The target was a plasmid stabilization protein from Verrucomicrobiota, or possibly one domain of it: MISWHIHPAAEDELEAALEHYLGIDPELAHSFDEHYKRCRGDICKEPLLFNIRRSNTRRINLTPRFGEYYIAYMIWQEKLVILAIAHAKRRPYYWRKRIEEAREMF

The starting design was an 87-residue minibinder: NKLTEEELKKFLEFALRLEDMLLRKLIKNGGKGKEKIKEIAKFVLAYVYKRAGIDKTEFTDKEILEYMEAGAKYMKEFNKKRRINNQ

The predicted pose of the binder on its target:
Amino acid sequence: MISWHIHPAAEDELEAALEHYLGIDPELAHSFDEHYKRCRGDICKEPLLFNIRRSNTRRINLTPRFGEYYIAYMIWQEKLVILAIAHAKRRPYYWRKRIEEAREMF
Amino acid sequence: NKLTEEELKKFLEFALRLEDMLLRKLIKNGGKGKEKIKEIAKFVLAYVYKRAGIDKTEFTDKEILEYMEAGAKYMKEFNKKRRINNQ
């Protein structure tokens, strides 16, 4: 199991999603966070499980309940770097600039 | 259904993270939207008490700030552990 880092903009996205669901029902916000933490744990345990996509990045959807969101991530210096907590309706790879930013930060 | 002690502890940790988030938003906004942020913070607290089997829905401004500061303290320790683990 490898350590993880989160890009500040991805952390902002997580917090925005939590705030969104909190405005609906605190149970939904809790469930979203549990899905996020479980998926984060899964990719830290098996970093190579999901296929490489563009720019050496990968993704995992927050299934079963929040599958419209995904964690975009990469492996950098043997650590998991979370690049985005993205809603699938947003433009693909809108978080692309975070790749180099994260390499400068971590 | 009544939560186990461990389930309640995990839920409290989540609530503390939310309280920290709300405090950071209040500071970032220069106090703008203060009343809305305080109502959300109160709503989170009331939900935690409800899950613990306690019917408490009213909180003073002092109580709300104390919980928000507890959240910030919790997150400071959480982030400290992450930095140590990542070195």

The site lay mostly on the target's helices. Binder helix 1 set Phe11, Phe14 and Leu18 against a patch formed by target Leu18, Leu22, Ala29 and His30, while its basic side chains paired with target Glu15, Glu19 and Asp33. Helix 2 covered target Leu22 and Pro26, and the binder's far end reached a strand at target Trp4 and His5. Nothing here was measured: the structures were predicted, and every statement about binding was inferred from them.

The first variant combined Phe43Arg in binder helix 2 with Phe78Tyr in helix 3, and it ranked higher than the start. Phe43 had rested on target Pro26, whereas arginine hydrogen-bonded to the backbone of target Leu22 and Gly23. Either ring at 78 only grazed target Trp4. The changes were not tested separately, so neither could claim the credit, and both were carried forward.

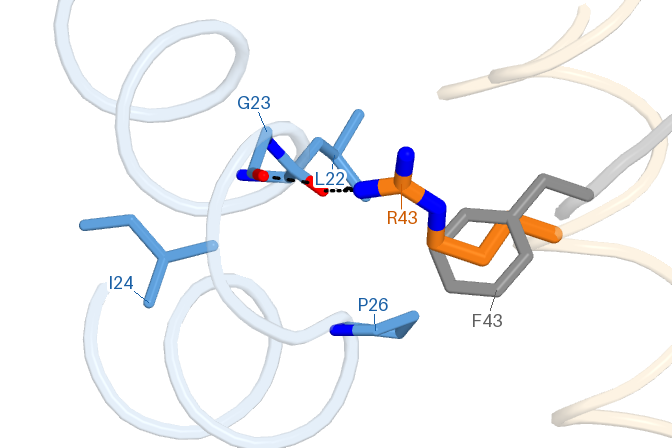
Phe43Arg near target Leu22, Gly23 and Pro26, with the old side chain in gray, the new one in orange and target residues in blue. Here and below, any dashes link polar atoms that lie close in one sampled model; the description keeps to bonds found in a majority of the models.

Arg82His, in helix 3, was predicted to impair binding. Arginine had lain against target Trp4 and hydrogen-bonded to its backbone. Histidine made no lasting contact in this variant, and binder Asn86 also left target His5, suggesting that this end of the interface had loosened. Arginine stayed.

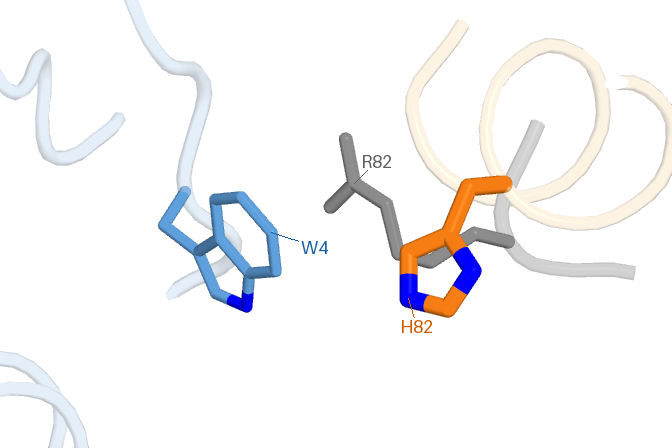
Arg82His beside target Trp4.

In helix 1, Phe14Tyr ranked lower than the best design so far. Tyrosine kept the packing against target Ala29, His30 and Asp33 and added a hydrogen bond to the His30 backbone. Perhaps that bond did not repay the cost of taking a hydroxyl out of water.

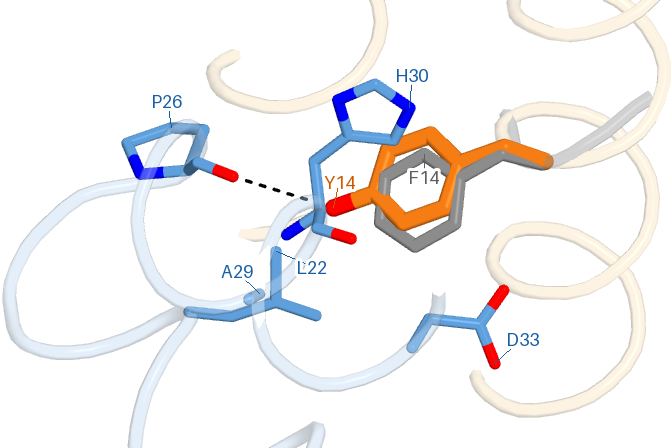
Phe14Tyr among target Ala29, His30 and Asp33.

Together, Phe14His and Leu18Ile were predicted to diminish binding sharply. Histidine hydrogen-bonded to target Asp33 and the His30 backbone but gave up target Ala29, while isoleucine still met target Leu18 and Leu22. A small polar ring may have covered the patch poorly, although isoleucine, which suits helices less well than leucine, could have shared the blame.

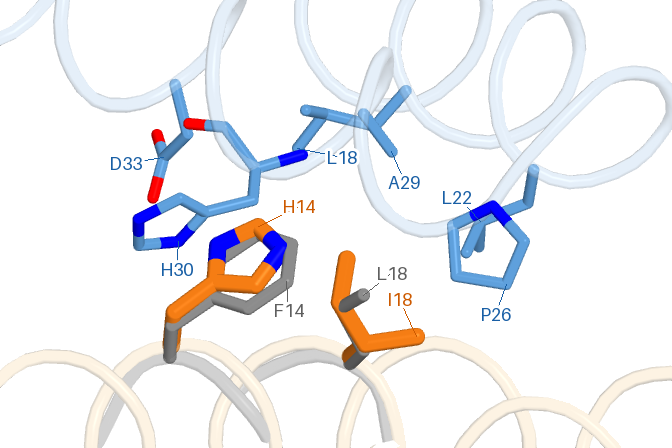
Phe14His and Leu18Ile with target Leu18, Leu22, Ala29, His30 and Asp33.

The pair Arg82Ser and Asn86Ser ranked far lower. The original side chains had touched target Trp4 and His5 respectively, and neither serine held on to anything. They were probably too short to reach the strand.

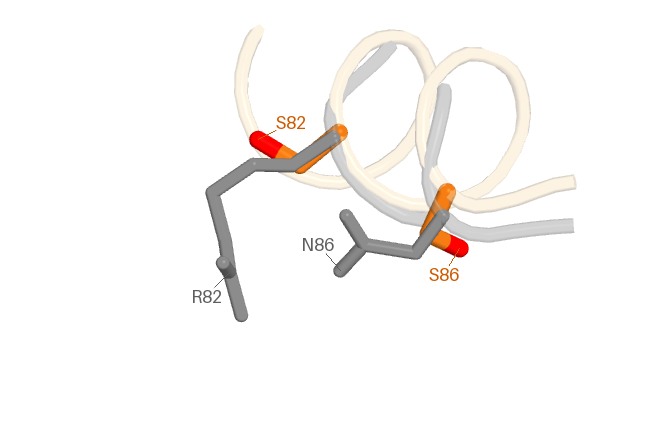
Arg82Ser and Asn86Ser, with the old binder laid onto the new pose.

Arg43Lys left predicted binding essentially unchanged. Lysine kept the hydrogen bond to the backbone of target Gly23 and dropped the one to Leu22, which apparently mattered little. The design retained arginine.

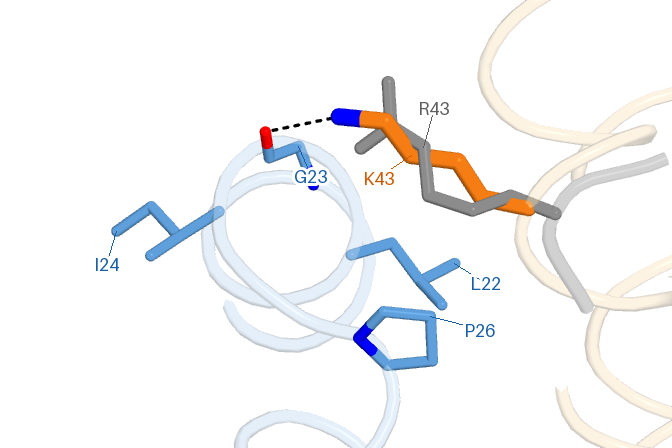
Arg43Lys near target Leu22, Gly23 and Pro26.

Combining Phe14Trp with Leu18Phe was predicted to impair binding severely. The larger rings met the same target residues as before, but binder Arg43 and Arg82 lost their hydrogen bonds to the backbone of target Leu22 and Trp4, and binder Asn86 left target His5. Extra bulk at one or both positions may have kept the binder from seating closely.

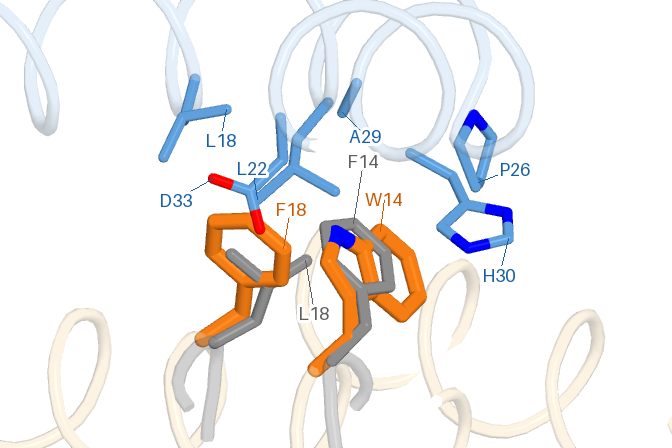
Phe14Trp and Leu18Phe with target Leu18, Leu22, Ala29, His30 and Asp33.

A charge reversal in helix 2, Lys42Glu, ranked lower. Neither side chain had a stable contact with the target, so direct contacts did not explain the result. One possibility was that added negative charge suited this acidic site poorly, even at a distance.

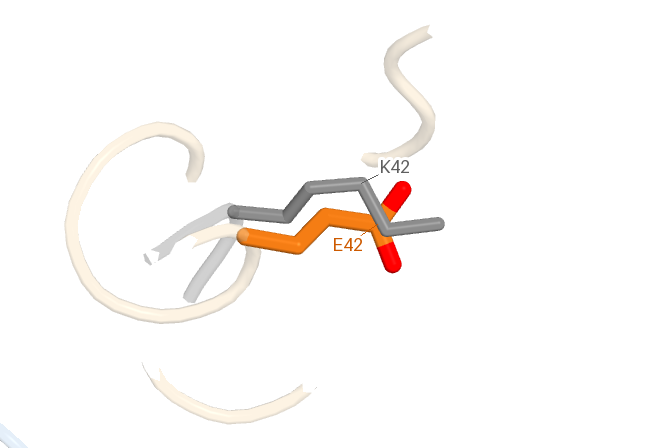
Lys42Glu, with no target residue close enough to be drawn.

With Arg82Trp, binding was predicted to diminish. Tryptophan still leaned on target Trp4, but the hydrogen bond to that residue's backbone disappeared, as did the contact between binder Asn86 and target His5. Packing alone seemed a poor substitute at this strand.

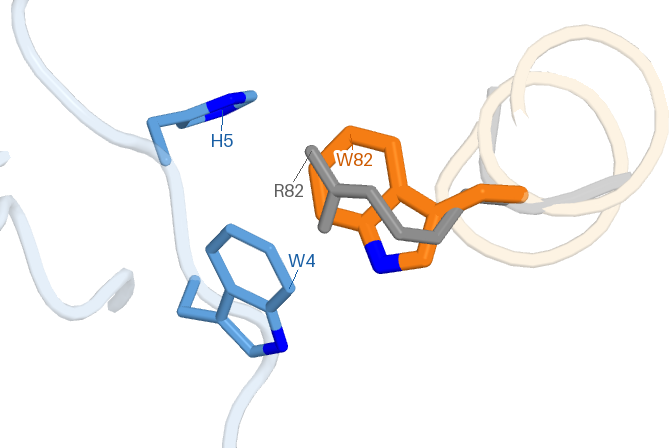
Arg82Trp beside target Trp4 and His5.

Phe11Leu, in helix 1, was predicted to improve binding. Phenylalanine had pressed against target His30, while leucine only brushed it. The contacts offered no clear explanation, though a smaller side chain might have eased crowding there. This variant became the best design so far.

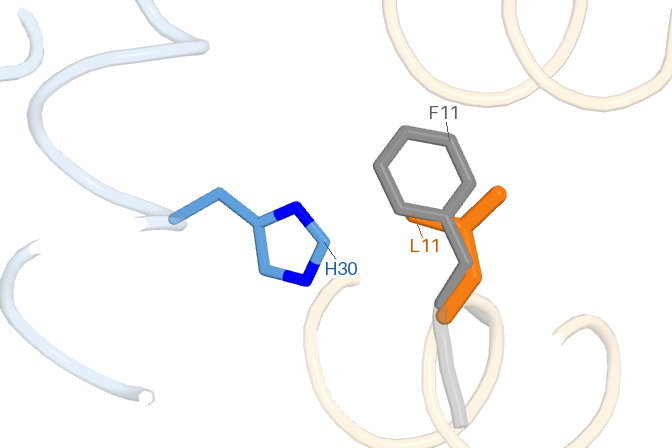
Phe11Leu beside target His30.

The next variant joined the reversal Leu11Phe to Arg24Pro and ranked far lower. It could not be placed reliably on the target, so its contacts were unknown. Proline was its only difference from the previous best design, which pointed to position 24. Arginine there had formed a salt bridge with target Glu15; proline removed the charge and, lacking a backbone amide hydrogen, probably disrupted helix 1.

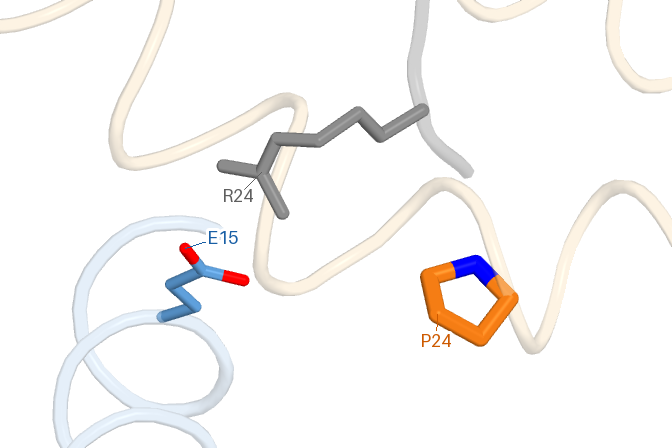
Arg24Pro near target Glu15, with the variant laid onto the earlier design's pose.

Arg82His came up again, now alongside Leu11, and was predicted to boost binding. Histidine kept arginine's packing on target Trp4 and the hydrogen bond to its backbone, and added a main-chain hydrogen bond with target Ile6. The binder also shifted. Its Arg17 gave up a salt bridge with target Asp33 but escaped the like charge of target Lys37, which now formed a salt bridge with binder Glu13 and a hydrogen bond with the backbone of binder Lys10.

The same change had thus gone opposite ways in designs differing only at position 11. Plausibly, leucine allowed a pose in which histidine fitted the strand. His82 was carried forward.

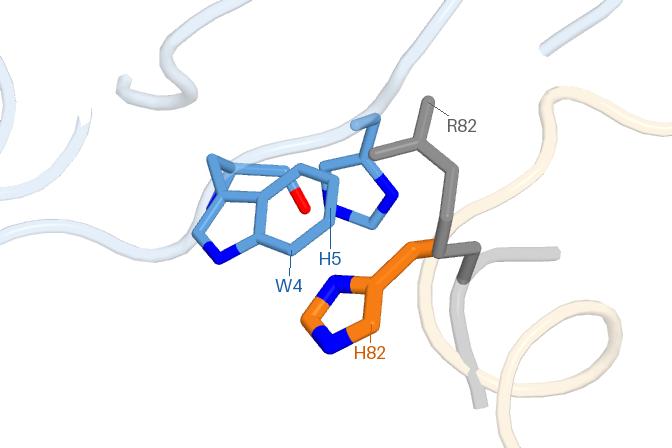
Arg82His beside target Trp4 and His5, with the old binder laid onto the new pose.

Arg43Glu ranked about level with the best design so far. In the shifted pose, arginine merely skimmed target Pro26, and glutamate rested against that same residue. The sign of the charge seemed unimportant here, and arginine remained.

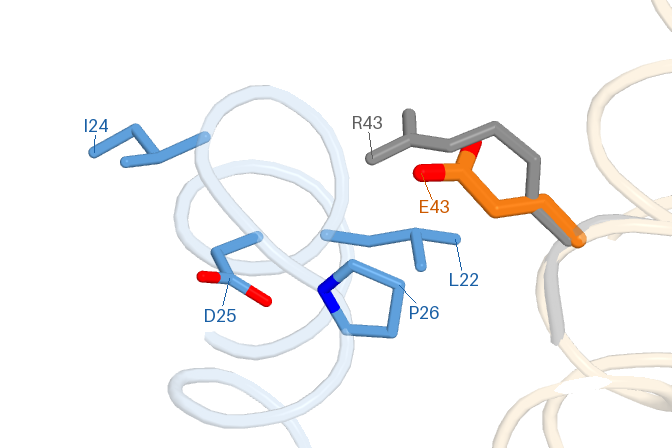
Arg43Glu near target Leu22, Asp25 and Pro26.

Tyr78Leu made little difference to predicted binding. Tyrosine had by now settled against target Trp4 and Glu11, hydrogen-bonding to the latter, whereas leucine hardly reached Trp4. Either those contacts were dispensable, or new packing between binder Met21 and target Leu18 offset their loss. Tyrosine was kept.

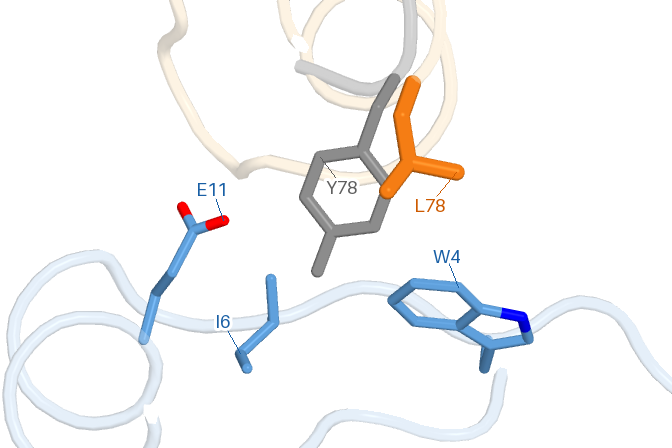
Tyr78Leu with target Trp4, Ile6 and Glu11.

In the binder's tail, Asn85Lys left the ranking much as it was. Both side chains made only glancing contact with target Met105, so the position probably contributed little. The change was not adopted.

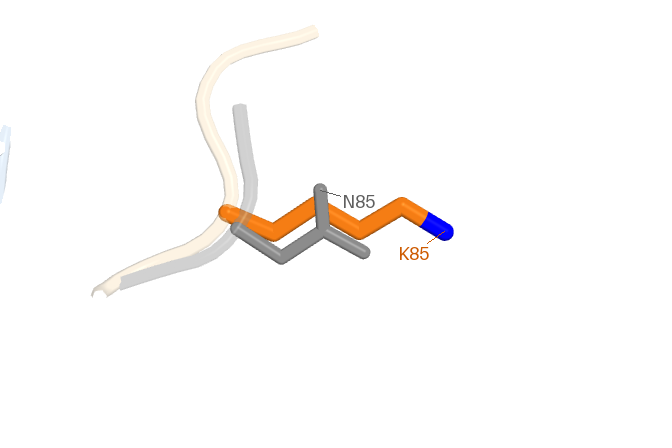
Asn85Lys, with no target residue close enough to be drawn.

Leu11Tyr was predicted to diminish binding greatly. Tyrosine lay against target His30, as leucine did in this pose, but the backbone of binder Lys10 lost its hydrogen bond to target Lys37. Both phenylalanine and tyrosine had now trailed leucine, suggesting too little room for an aromatic ring.

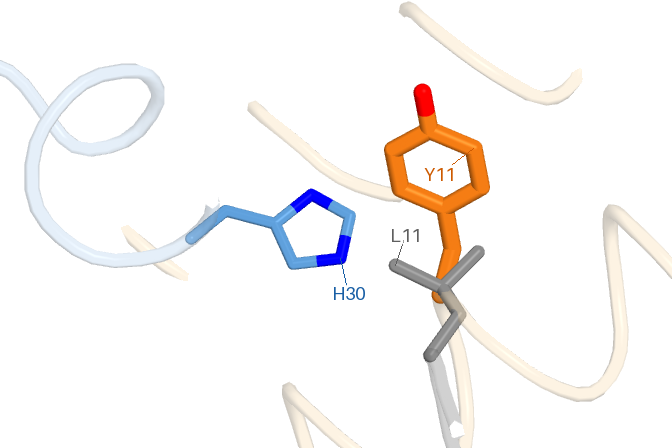
Leu11Tyr beside target His30.

The Phe14Ile variant ranked far lower. Isoleucine still touched target Ala29, His30 and Asp33, and even reached target Leu18, but the binder took a different pose. A branched side chain presumably could not reproduce the fit of the flat ring, however similar the contacts looked.

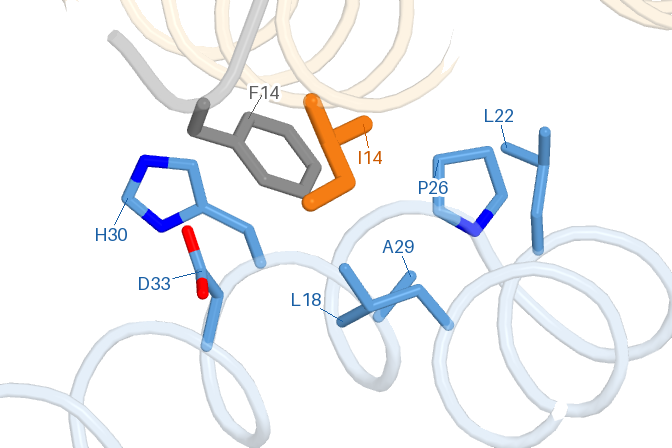
Phe14Ile among target Leu18, Ala29, His30 and Asp33.

Arg43Leu was predicted to impair binding heavily. Like arginine, leucine scarcely met target Pro26, so the local contacts explained little. The pose shifted, however: binder Lys10 and Glu13 lost target Lys37, and binder Arg17 traded its salt bridge with target Glu11 for one with Asp33. Since lysine and glutamate had been tolerated, this position may have needed a polar side chain.

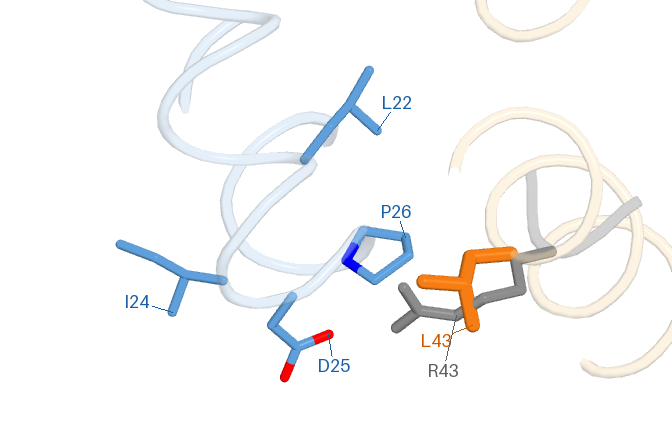
Arg43Leu near target Leu22, Asp25 and Pro26.

The best design overall carried Phe11Leu, Phe43Arg, Phe78Tyr and Arg82His. It ranked far higher than the start and had a confidently predicted interface. Its sequence was: NKLTEEELKKLLEFALRLEDMLLRKLIKNGGKGKEKIKEIAKRVLAYVYKRAGIDKTEFTDKEILEYMEAGAKYMKEYNKKHRINNQ

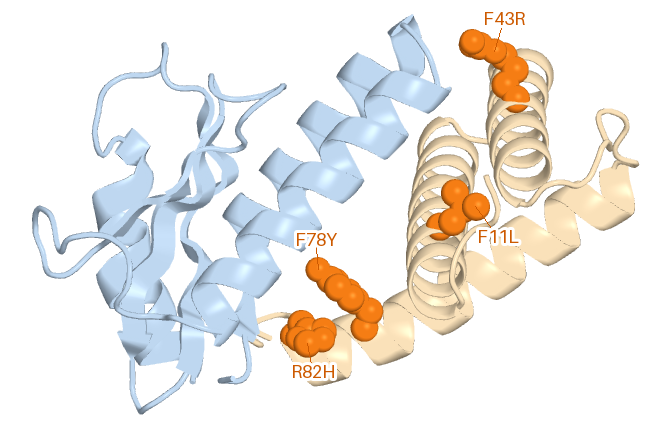
The whole final complex, with the target in pale blue, the binder in pale orange and the side chains that differ from the start as orange spheres.

So what did this target want from a binder? The predictions favored a closely fitted hydrophobic core on helix 1: leucine at 11 beside target His30, phenylalanine at 14 over target Ala29, His30 and Asp33, and leucine at 18 against target Leu18 and Leu22, although position 18 was never changed alone. Complementary charges surrounded that core, with binder Glu13 facing target Lys37, and binder Arg17, Arg24 and Lys25 facing target Glu11, Glu15 and Glu19. From helix 2, Ile40 and Val44 covered target Leu22, and Tyr47 and Arg51 hydrogen-bonded to target His30, though none of these was varied. Binder position 43 did best with a charged side chain of either sign.

At the target's strand, the predictions favored a residue at 82 that both packed against target Trp4 and hydrogen-bonded to its backbone, with histidine preferred once Leu11 was present. Binder Ile84 extended that contact through a main-chain bond to target Ile6, while positions 78 and 85 tolerated the replacements tried. The predictions argued against aromatic rings at 11, replacing Phe14, proline at 24, glutamate at 42, leucine at 43 and paired serines at 82 and 86. They also favored judging each change in the context of the whole pose, because an added hydrogen bond or contact did not by itself make a design rank higher.